# Side-chain changes in a minibinder against MsrA

Target, peptide methionine sulfoxide reductase MsrA: MLVSHAKNTAPCDGSAIYLAGGCFWGLEKVLSMIPGVIDTECGYANGYPLFIPDYMTVCSGKFGYCEAVRVCYDPALVKLERILDVFFLVIDPTLLNRQGNDRGIQYRTGIYWVDDGAEKIVTSYVESERKKHEEFYTEIGPLENFFDAEPYHQDYLDKNPDGYCHISKEEMEHIRKMFSDN

Starting binder, 71 residues: GEEILEAIREELIAEVRRIMRENSDDEIIRRKARNALAKITIKYMPDGSYEEFKELGEIFSKLIEELIANR

A model of the two together, with the target as the first chain:
Amino acid sequence: MLVSHAKNTAPCDGSAIYLAGGCFWGLEKVLSMIPGVIDTECGYANGYPLFIPDYMTVCSGKFGYCEAVRVCYDPALVKLERILDVFFLVIDPTLLNRQGNDRGIQYRTGIYWVDDGAEKIVTSYVESERKKHEEFYTEIGPLENFFDAEPYHQDYLDKNPDGYCHISKEEMEHIRKMFSDN
Amino acid sequence: GEEILEAIREELIAEVRRIMRENSDDEIIRRKARNALAKITIKYMPDGSYEEFKELGEIFSKLIEELIANR
């Protein structure tokens, strides 16, 4: 699998999965809260590779990129299925090319793998998840390309705690409680 | 038409030459040039189809490589 990666981040010392779930600010924040996640990175995934994206060209919808978060995790500390549990709590797979009030192909949902082990886990997980819904638009497949979003977008909600987030405060609190040892 | 393609070509050549004046690393030049192509394409073909964009990408990616090679 050839993966195009425009990059200034360190290599992942664990396993990686790429998740598209609407605006990547809220999605990155949620995924970064999971114990065992080493690093998150906002970017643009699975678009037409002859055009290198940036925020403005992705927002045009012309080149097929979606907003996505690269999740680097330690598989000894957290299983991919647990990360997918969190993902499906905060995205709605029944929505085509949108999440919440964010509409456009760049806001489609997706789960993109970079190794055969992840492919097997995701395929099995989604087979079960599909049965819960009459419609299911979340893409699953290999990562074809991924380009880092501008530095402004990285860790946005950590830098701007009152910033836009399509994930509700109630959902955020639920996720915090999922991983509380207290 | 042909006028649109020539306008894209002229603007892309000018932009790639500017990028090459400011950068020496071929990979940086390629990335910036292909990003510039995306912006130029939207500017001149806001209603373009996927097939039109694919053809443009193929034509002008070759032009970008030619400009780098003949610098």

The site centres on the target's stretch from Y48 to F63. Its loops offer hydrophobic side chains (Y48, L50, F51, I52, F63), exposed backbone and the charges of D54 and K62, while T57 and S60 lie in a helix. The binder faces them with helices 2 and 3 and the loop between.

All structures and binding outcomes here are computed predictions, with no experimental measurements behind them. Each trial is compared with the baseline, the best design up to that point.

## Trial 1

Binder A38, in helix 2, sits against target F51, T57 and F63. What follows from changing A to L at position 38?

The variant is predicted to bind more weakly and is set aside. It has no reliable modelled placement, but leucine is plausibly too large for the space alanine fills.

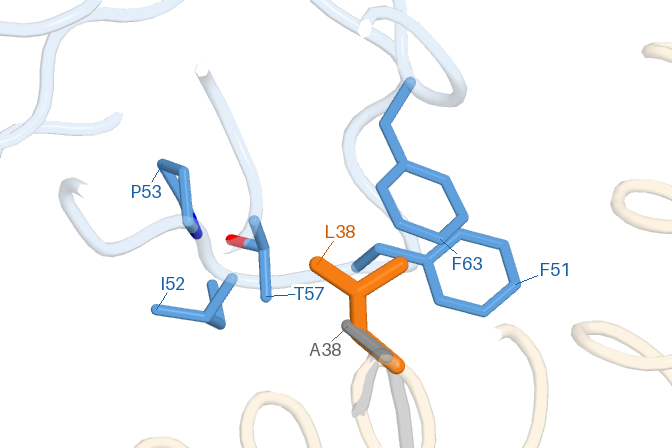
A to L at position 38, overlaid on the baseline pose, with the old side chain gray, the new one orange and target residues, including F51, T57 and F63, blue. Throughout, dashed lines are the polar contacts of just the one model drawn; a bond that most other predictions lack is treated as absent in the text.

## Trial 2

Binder R31, also in helix 2, only grazes target I52. How does R to Y at position 31 fare?

Predicted affinity rises, and Y31 joins the baseline. The tyrosine rests against target I52, probably because a broad ring covers that hydrophobic side chain better than a flexible, charged arginine.

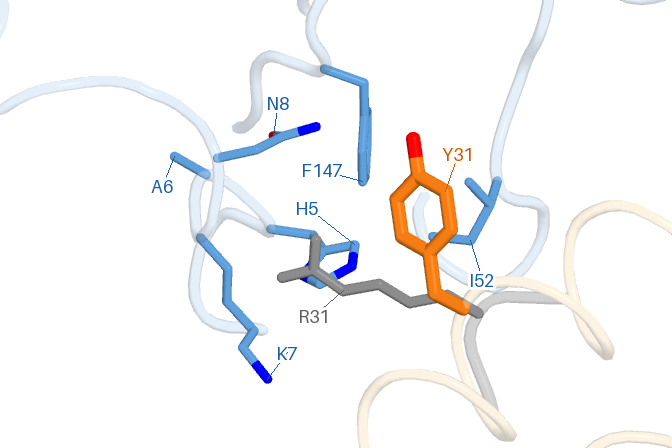
R to Y at position 31, with target I52 and F147.

## Trial 3

The binder's loop residue G48 brushes target K62, while K54 in helix 3 lies against target Y48 and hydrogen-bonds to it through the backbone. What do G to A at position 48 and K to M at position 54 do?

The pair ranks far worse and is dropped. No dependable bound structure emerges. The loop may need glycine's flexibility, or the lysine's charge may matter, but neither change is isolated.

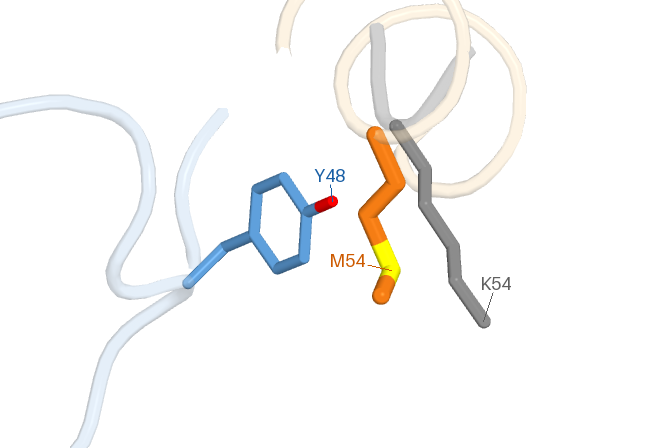
K to M at position 54, overlaid on the baseline pose beside target Y48.

## Trial 4

Binder Y31 and N35 both contact target I52, and N35 also hydrogen-bonds to the target's I52 backbone and D54. What happens with Y to Q at position 31 and N to F at position 35?

Predicted affinity falls sharply, so the baseline stands. The new contacts are uncertain, but phenylalanine cannot make asparagine's side-chain hydrogen bonds, and losing the tyrosine ring may add to the cost.

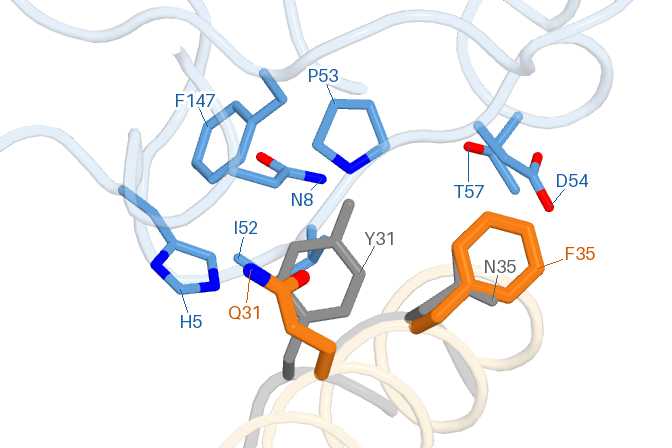
Y to Q at position 31 and N to F at position 35, overlaid on the baseline pose near target I52 and D54.

## Trial 5

Binder K39 in helix 2 forms a salt bridge with target D54, and S61 in helix 3 hardly reaches target L50. How do K to H at position 39 and S to V at position 61 compare?

This design is predicted to bind much more tightly, and both changes carry forward. H39 hydrogen-bonds to target D54 and nestles against it and T57, while V61 meets target L50. Closer packing seems to outweigh the lost salt bridge, though either change could supply most of the gain.

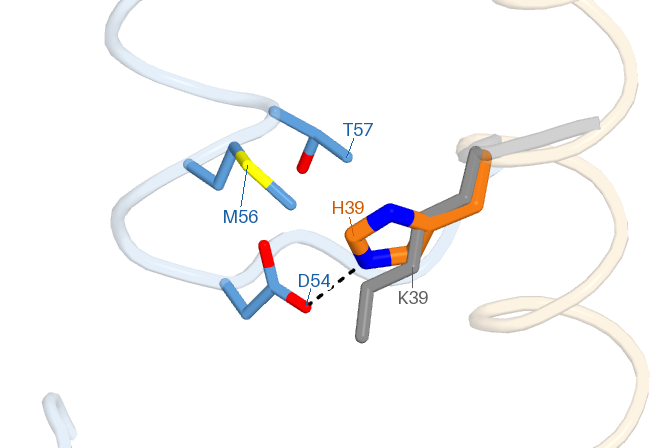
K to H at position 39, with target D54, M56 and T57.

## Trial 6

Binder I42 in helix 2 touches target T57, S60 and F63, and Y50 in helix 3 touches target Y48 and F63. What comes of I to L at position 42 with Y to D at position 50?

The variant ranks better and becomes the baseline. L42 keeps the isoleucine's partners and adds target K62, whereas D50 makes no consistent contact. Leucine's shape may fit better, but the contacts do not explain why the tyrosine is dispensable.

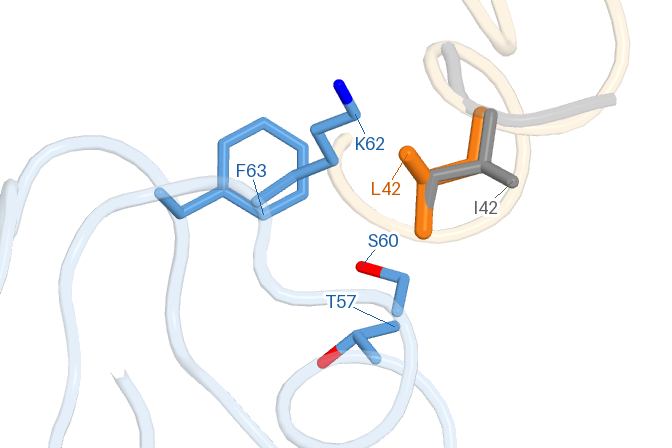
I to L at position 42, with target T57, S60, K62 and F63.

## Trial 7

In helix 2, binder R34 hydrogen-bonds to the backbone of target P49 and L50, lies along L50 and I52, and shares a backbone-to-backbone bond with I52. What does R to M at position 34 do?

Predicted affinity is about the same, and R34 stays. Methionine loses the bonds to target P49 and L50 but keeps the rest, and binder Y31 gains contact with target F147. A long, flexible side chain may provide much of what this position needs.

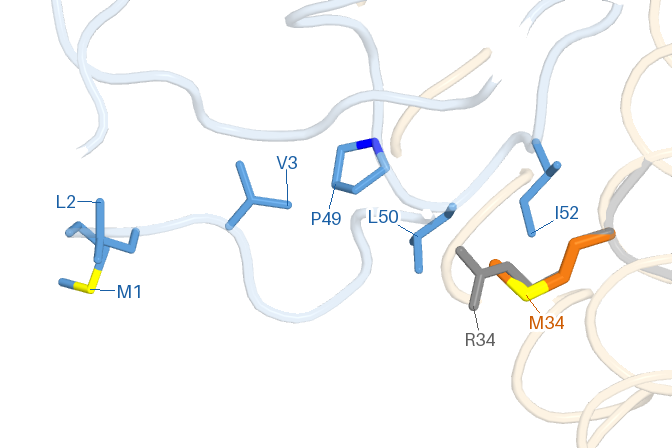
R to M at position 34, with target P49, L50 and I52.

## Trial 8

Between them, binder R34 and N35 hydrogen-bond to target P49, L50, I52 and D54. How does the design respond to R to S at position 34 and N to Y at position 35?

It is predicted to bind far worse, and neither change is kept. The model cannot place it with confidence. Serine is probably too short to cover target L50 and I52, and tyrosine too bulky to reproduce asparagine's bonds.

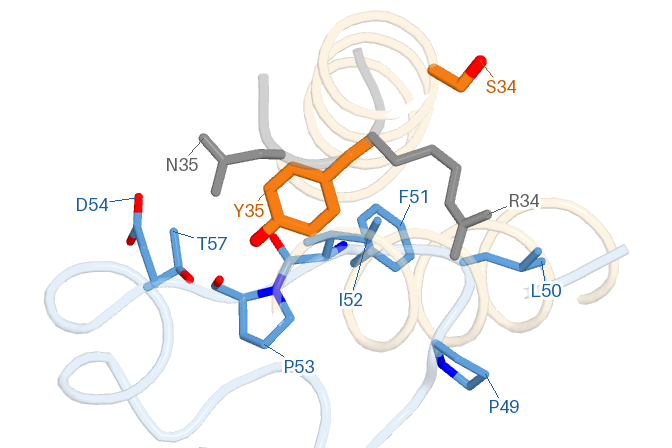
R to S at position 34 and N to Y at position 35, overlaid on the baseline pose near target L50, I52 and D54.

## Trial 9

Binder G48 lightly touches target K62, and binder K54 contacts target Y48. What about G to E at position 48 with K to F at position 54?

Predicted affinity falls, leaving the baseline unchanged. E48 makes a backbone hydrogen bond to target K62, and binder Y31 reaches target F147. However, F54 leaves target Y48 and only skims L50, and binder T41 loses target F63. These losses appear to outweigh the gains.

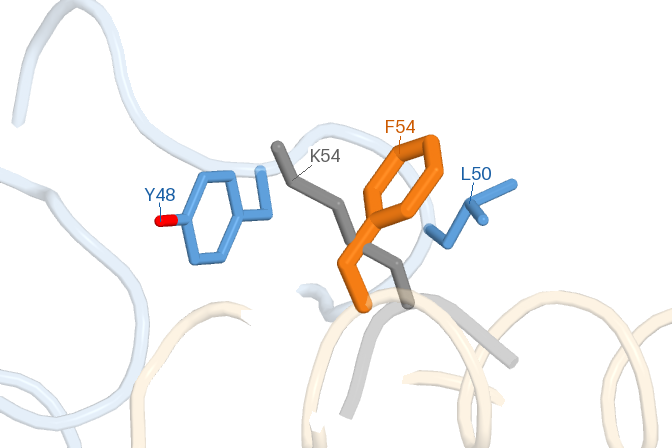
K to F at position 54, with target Y48 and L50.

## Trial 10

Binder A38 faces target F51, T57 and F63, while its neighbour H39 engages target D54 and T57. What results from A to L at position 38 and H to L at position 39?

Much weaker binding is predicted, and the pair is discarded. No trustworthy pose is available. L38 is already unfavourable alone in trial 1, and L39 cannot replace histidine's hydrogen bond to target D54, which may compound the crowding.

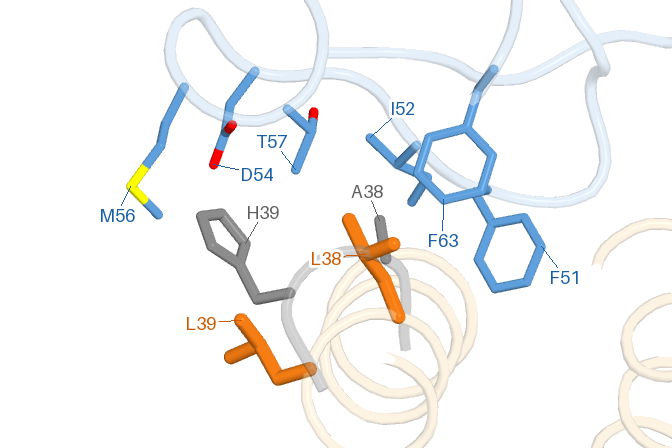
A to L at position 38 and H to L at position 39, with target F51, D54, T57 and F63.

## Trial 11

In helix 3, binder F53 presses against target F51, K62 and F63, and binder K54 against target Y48. Where do F to S at position 53 and K to I at position 54 leave the design?

It ranks about level with the baseline, which is retained. S53 hydrogen-bonds to target K62 and touches F63, while I54 keeps contact with target Y48 without the backbone bond. Binder Y31 gains target F147, and the binder's G48 backbone bonds to target K62. These additions may offset the missing ring.

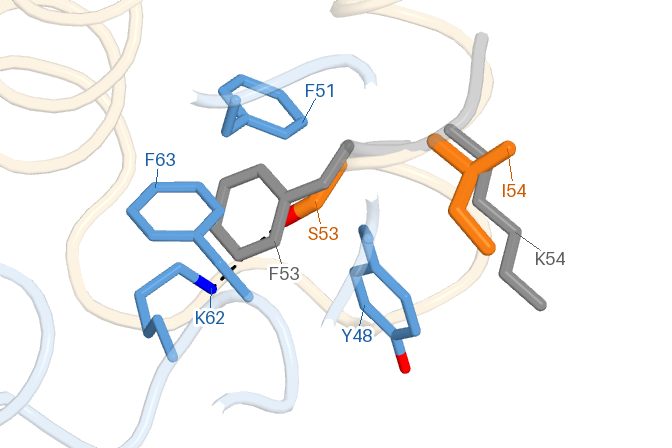
F to S at position 53 and K to I at position 54, with target Y48, F51, K62 and F63.

## Trial 12

Binder R34 and N35 hold the target's backbone at P49, L50 and I52. What is the effect of R to Y at position 34 with N to M at position 35?

The variant ranks far worse and is not kept. Its bound arrangement is unresolved. As in trials 4 and 8, losing asparagine's compact amide is a likely cause, although a second change accompanies it each time.

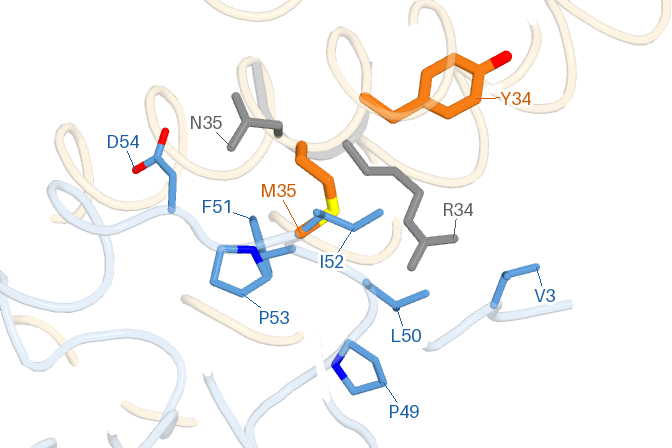
R to Y at position 34 and N to M at position 35, overlaid on the baseline pose near target P49, L50, I52 and D54.

## Trial 13

Binder R34 stretches across target L50 and I52 and bonds to the P49 and L50 backbone. How does R to W at position 34 fare alone?

Predicted affinity falls steeply, so arginine remains. W34 touches target I52 but loses L50 and the hydrogen bonds. Binder A38 also loses target T57, although binder Y31 gains target F147. Since methionine is tolerated here, rigid bulk is a likelier problem than lost charge.

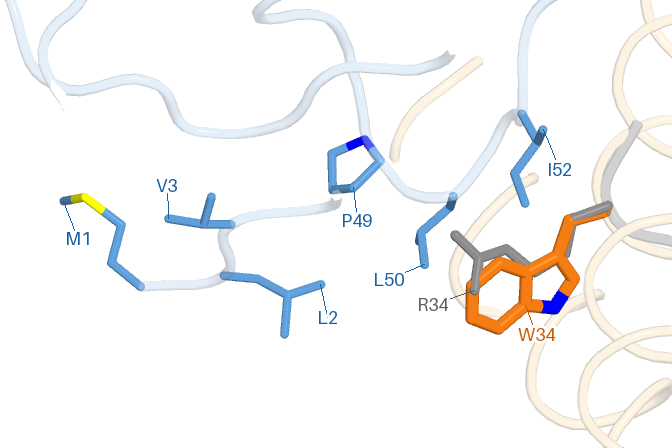
R to W at position 34, with target P49, L50 and I52.

## Trial 14

Binder A38 meets target F51, T57 and F63, and G57 in helix 3 just reaches target L50 and F51. What do A to V at position 38 and G to L at position 57 bring?

The design is predicted to bind much more weakly, and both changes are dropped. No convincing complex is modelled. Both positions face target F51, so larger side chains may hold the helices away from it.

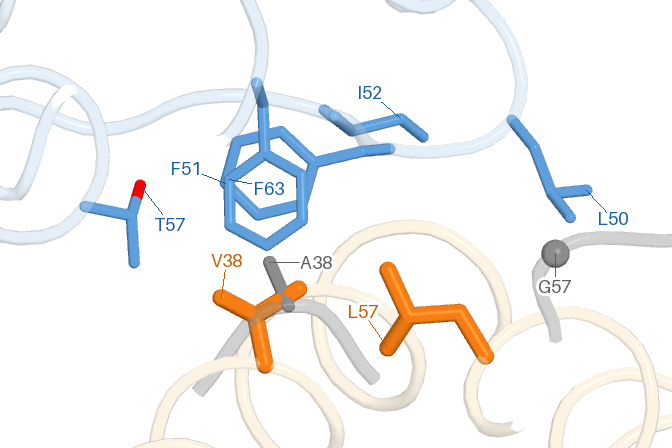
A to V at position 38 and G to L at position 57, with target L50, F51, T57 and F63.

## Trial 15

With binder G57 making only faint contact with target L50 and F51, what does G to V at position 57 do by itself?

It ranks far worse, and glycine stays. V57 does settle against target L50 and F51, so the contacts alone do not explain the result. Glycine may allow a close approach that valine disturbs.

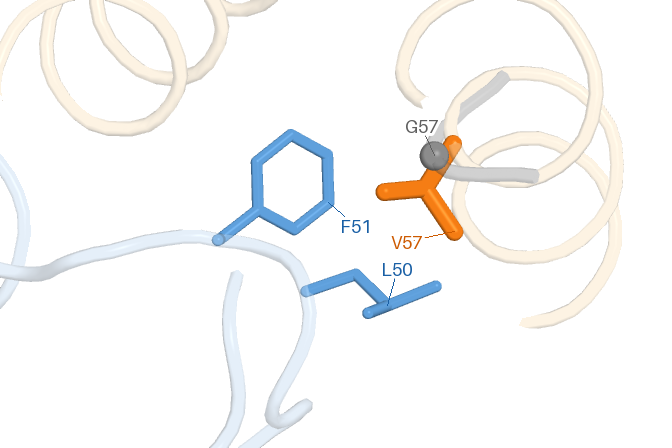
G to V at position 57, with target L50 and F51.

## Trial 16

Binder L42 contacts target T57, S60, K62 and F63, while L56 in helix 3 leans on target F51. What follows from L to M at position 42 and L to G at position 56?

Far worse binding is predicted, and both leucines are retained. The pose is too uncertain to show contacts. Glycine removes a hydrophobic side chain and may destabilise helix 3, though methionine could also contribute.

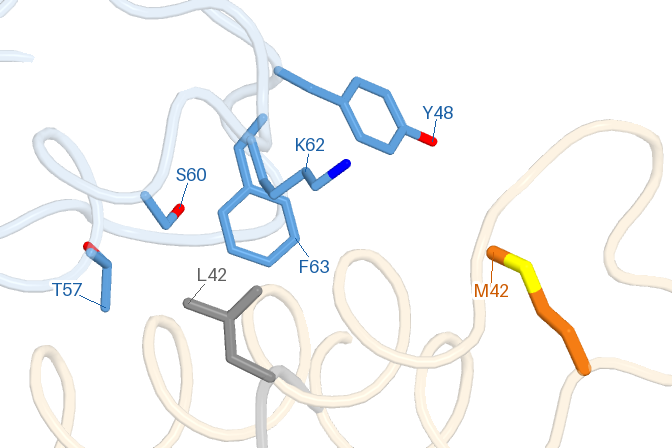
L to M at position 42, overlaid on the baseline pose near target T57, S60, K62 and F63.

## Trial 17

Binder F53 touches target F51, K62 and F63, and E58, further along helix 3, grazes target Y48 and L50. How do F to I at position 53 and E to K at position 58 perform?

The variant is predicted to bind more tightly, and both changes are kept. I53 contacts target Y48, F51 and F63, and K58 lies against target L50. The binder's G48 backbone bonds to target K62, while binder T41 loses target F51. Better coverage of the target's hydrophobic loop may explain the gain, with neither change isolated.

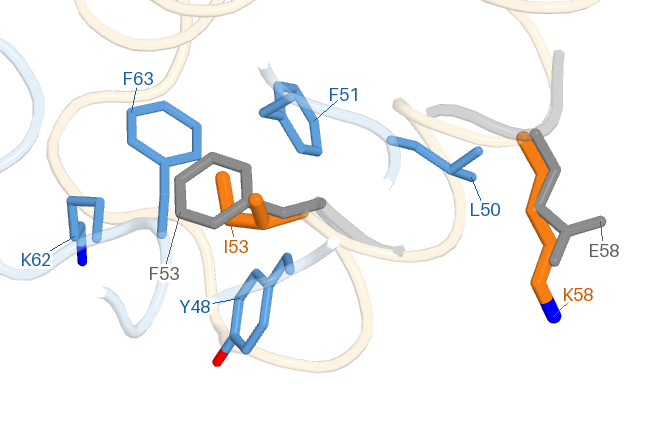
F to I at position 53 and E to K at position 58, with target Y48, L50, F51 and F63.

## The best design and what the target favors

The highest-ranked design comes from trial 17: GEEILEAIREELIAEVRRIMRENSDDEIIRYKARNALAHITLKYMPDGSDEEIKELGKIFVKLIEELIANR

It differs from the start by Y31, H39, L42, D50, I53, K58 and V61, and is predicted to bind far better. In its confidently modelled interface, binder Y31 also touches target F147, H39 reaches target M56, and D50 hydrogen-bonds to target Y48.

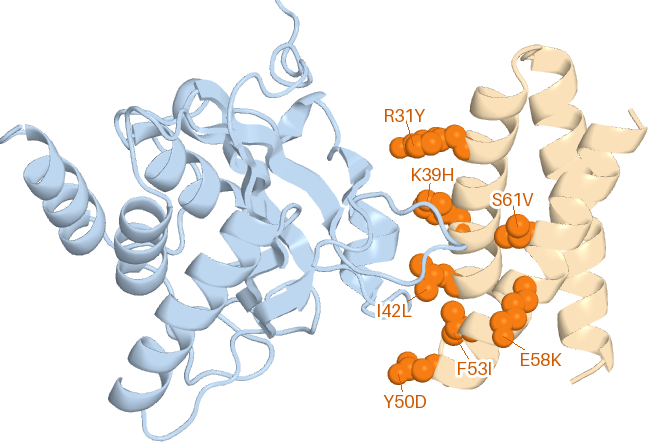
The final complex, with the target pale blue, the binder pale orange and side chains that differ from the start as orange spheres.

The predictions favor a binder that hydrogen-bonds to the target's loop backbone while covering the neighbouring hydrophobic side chains. On binder helix 2, that means an aromatic ring at 31, a long, flexible arginine or methionine at 34, and probably asparagine at 35. Histidine at 39 appears to suit target D54, and leucine at 42 the patch around target F63.

On binder helix 3, the favored design sets I53 and L56 against target F51, K54 against target Y48, and K58 and V61 against target L50. Support for these choices, as for positions 35, 39 and 42, comes from paired changes.

The predictions also favor keeping alanine at binder position 38 and glycine at 57, both facing target F51. They argue against added bulk at either, against tryptophan at 34 and, less directly, against giving up the amide at 35 or the hydrophobic side chain at 56.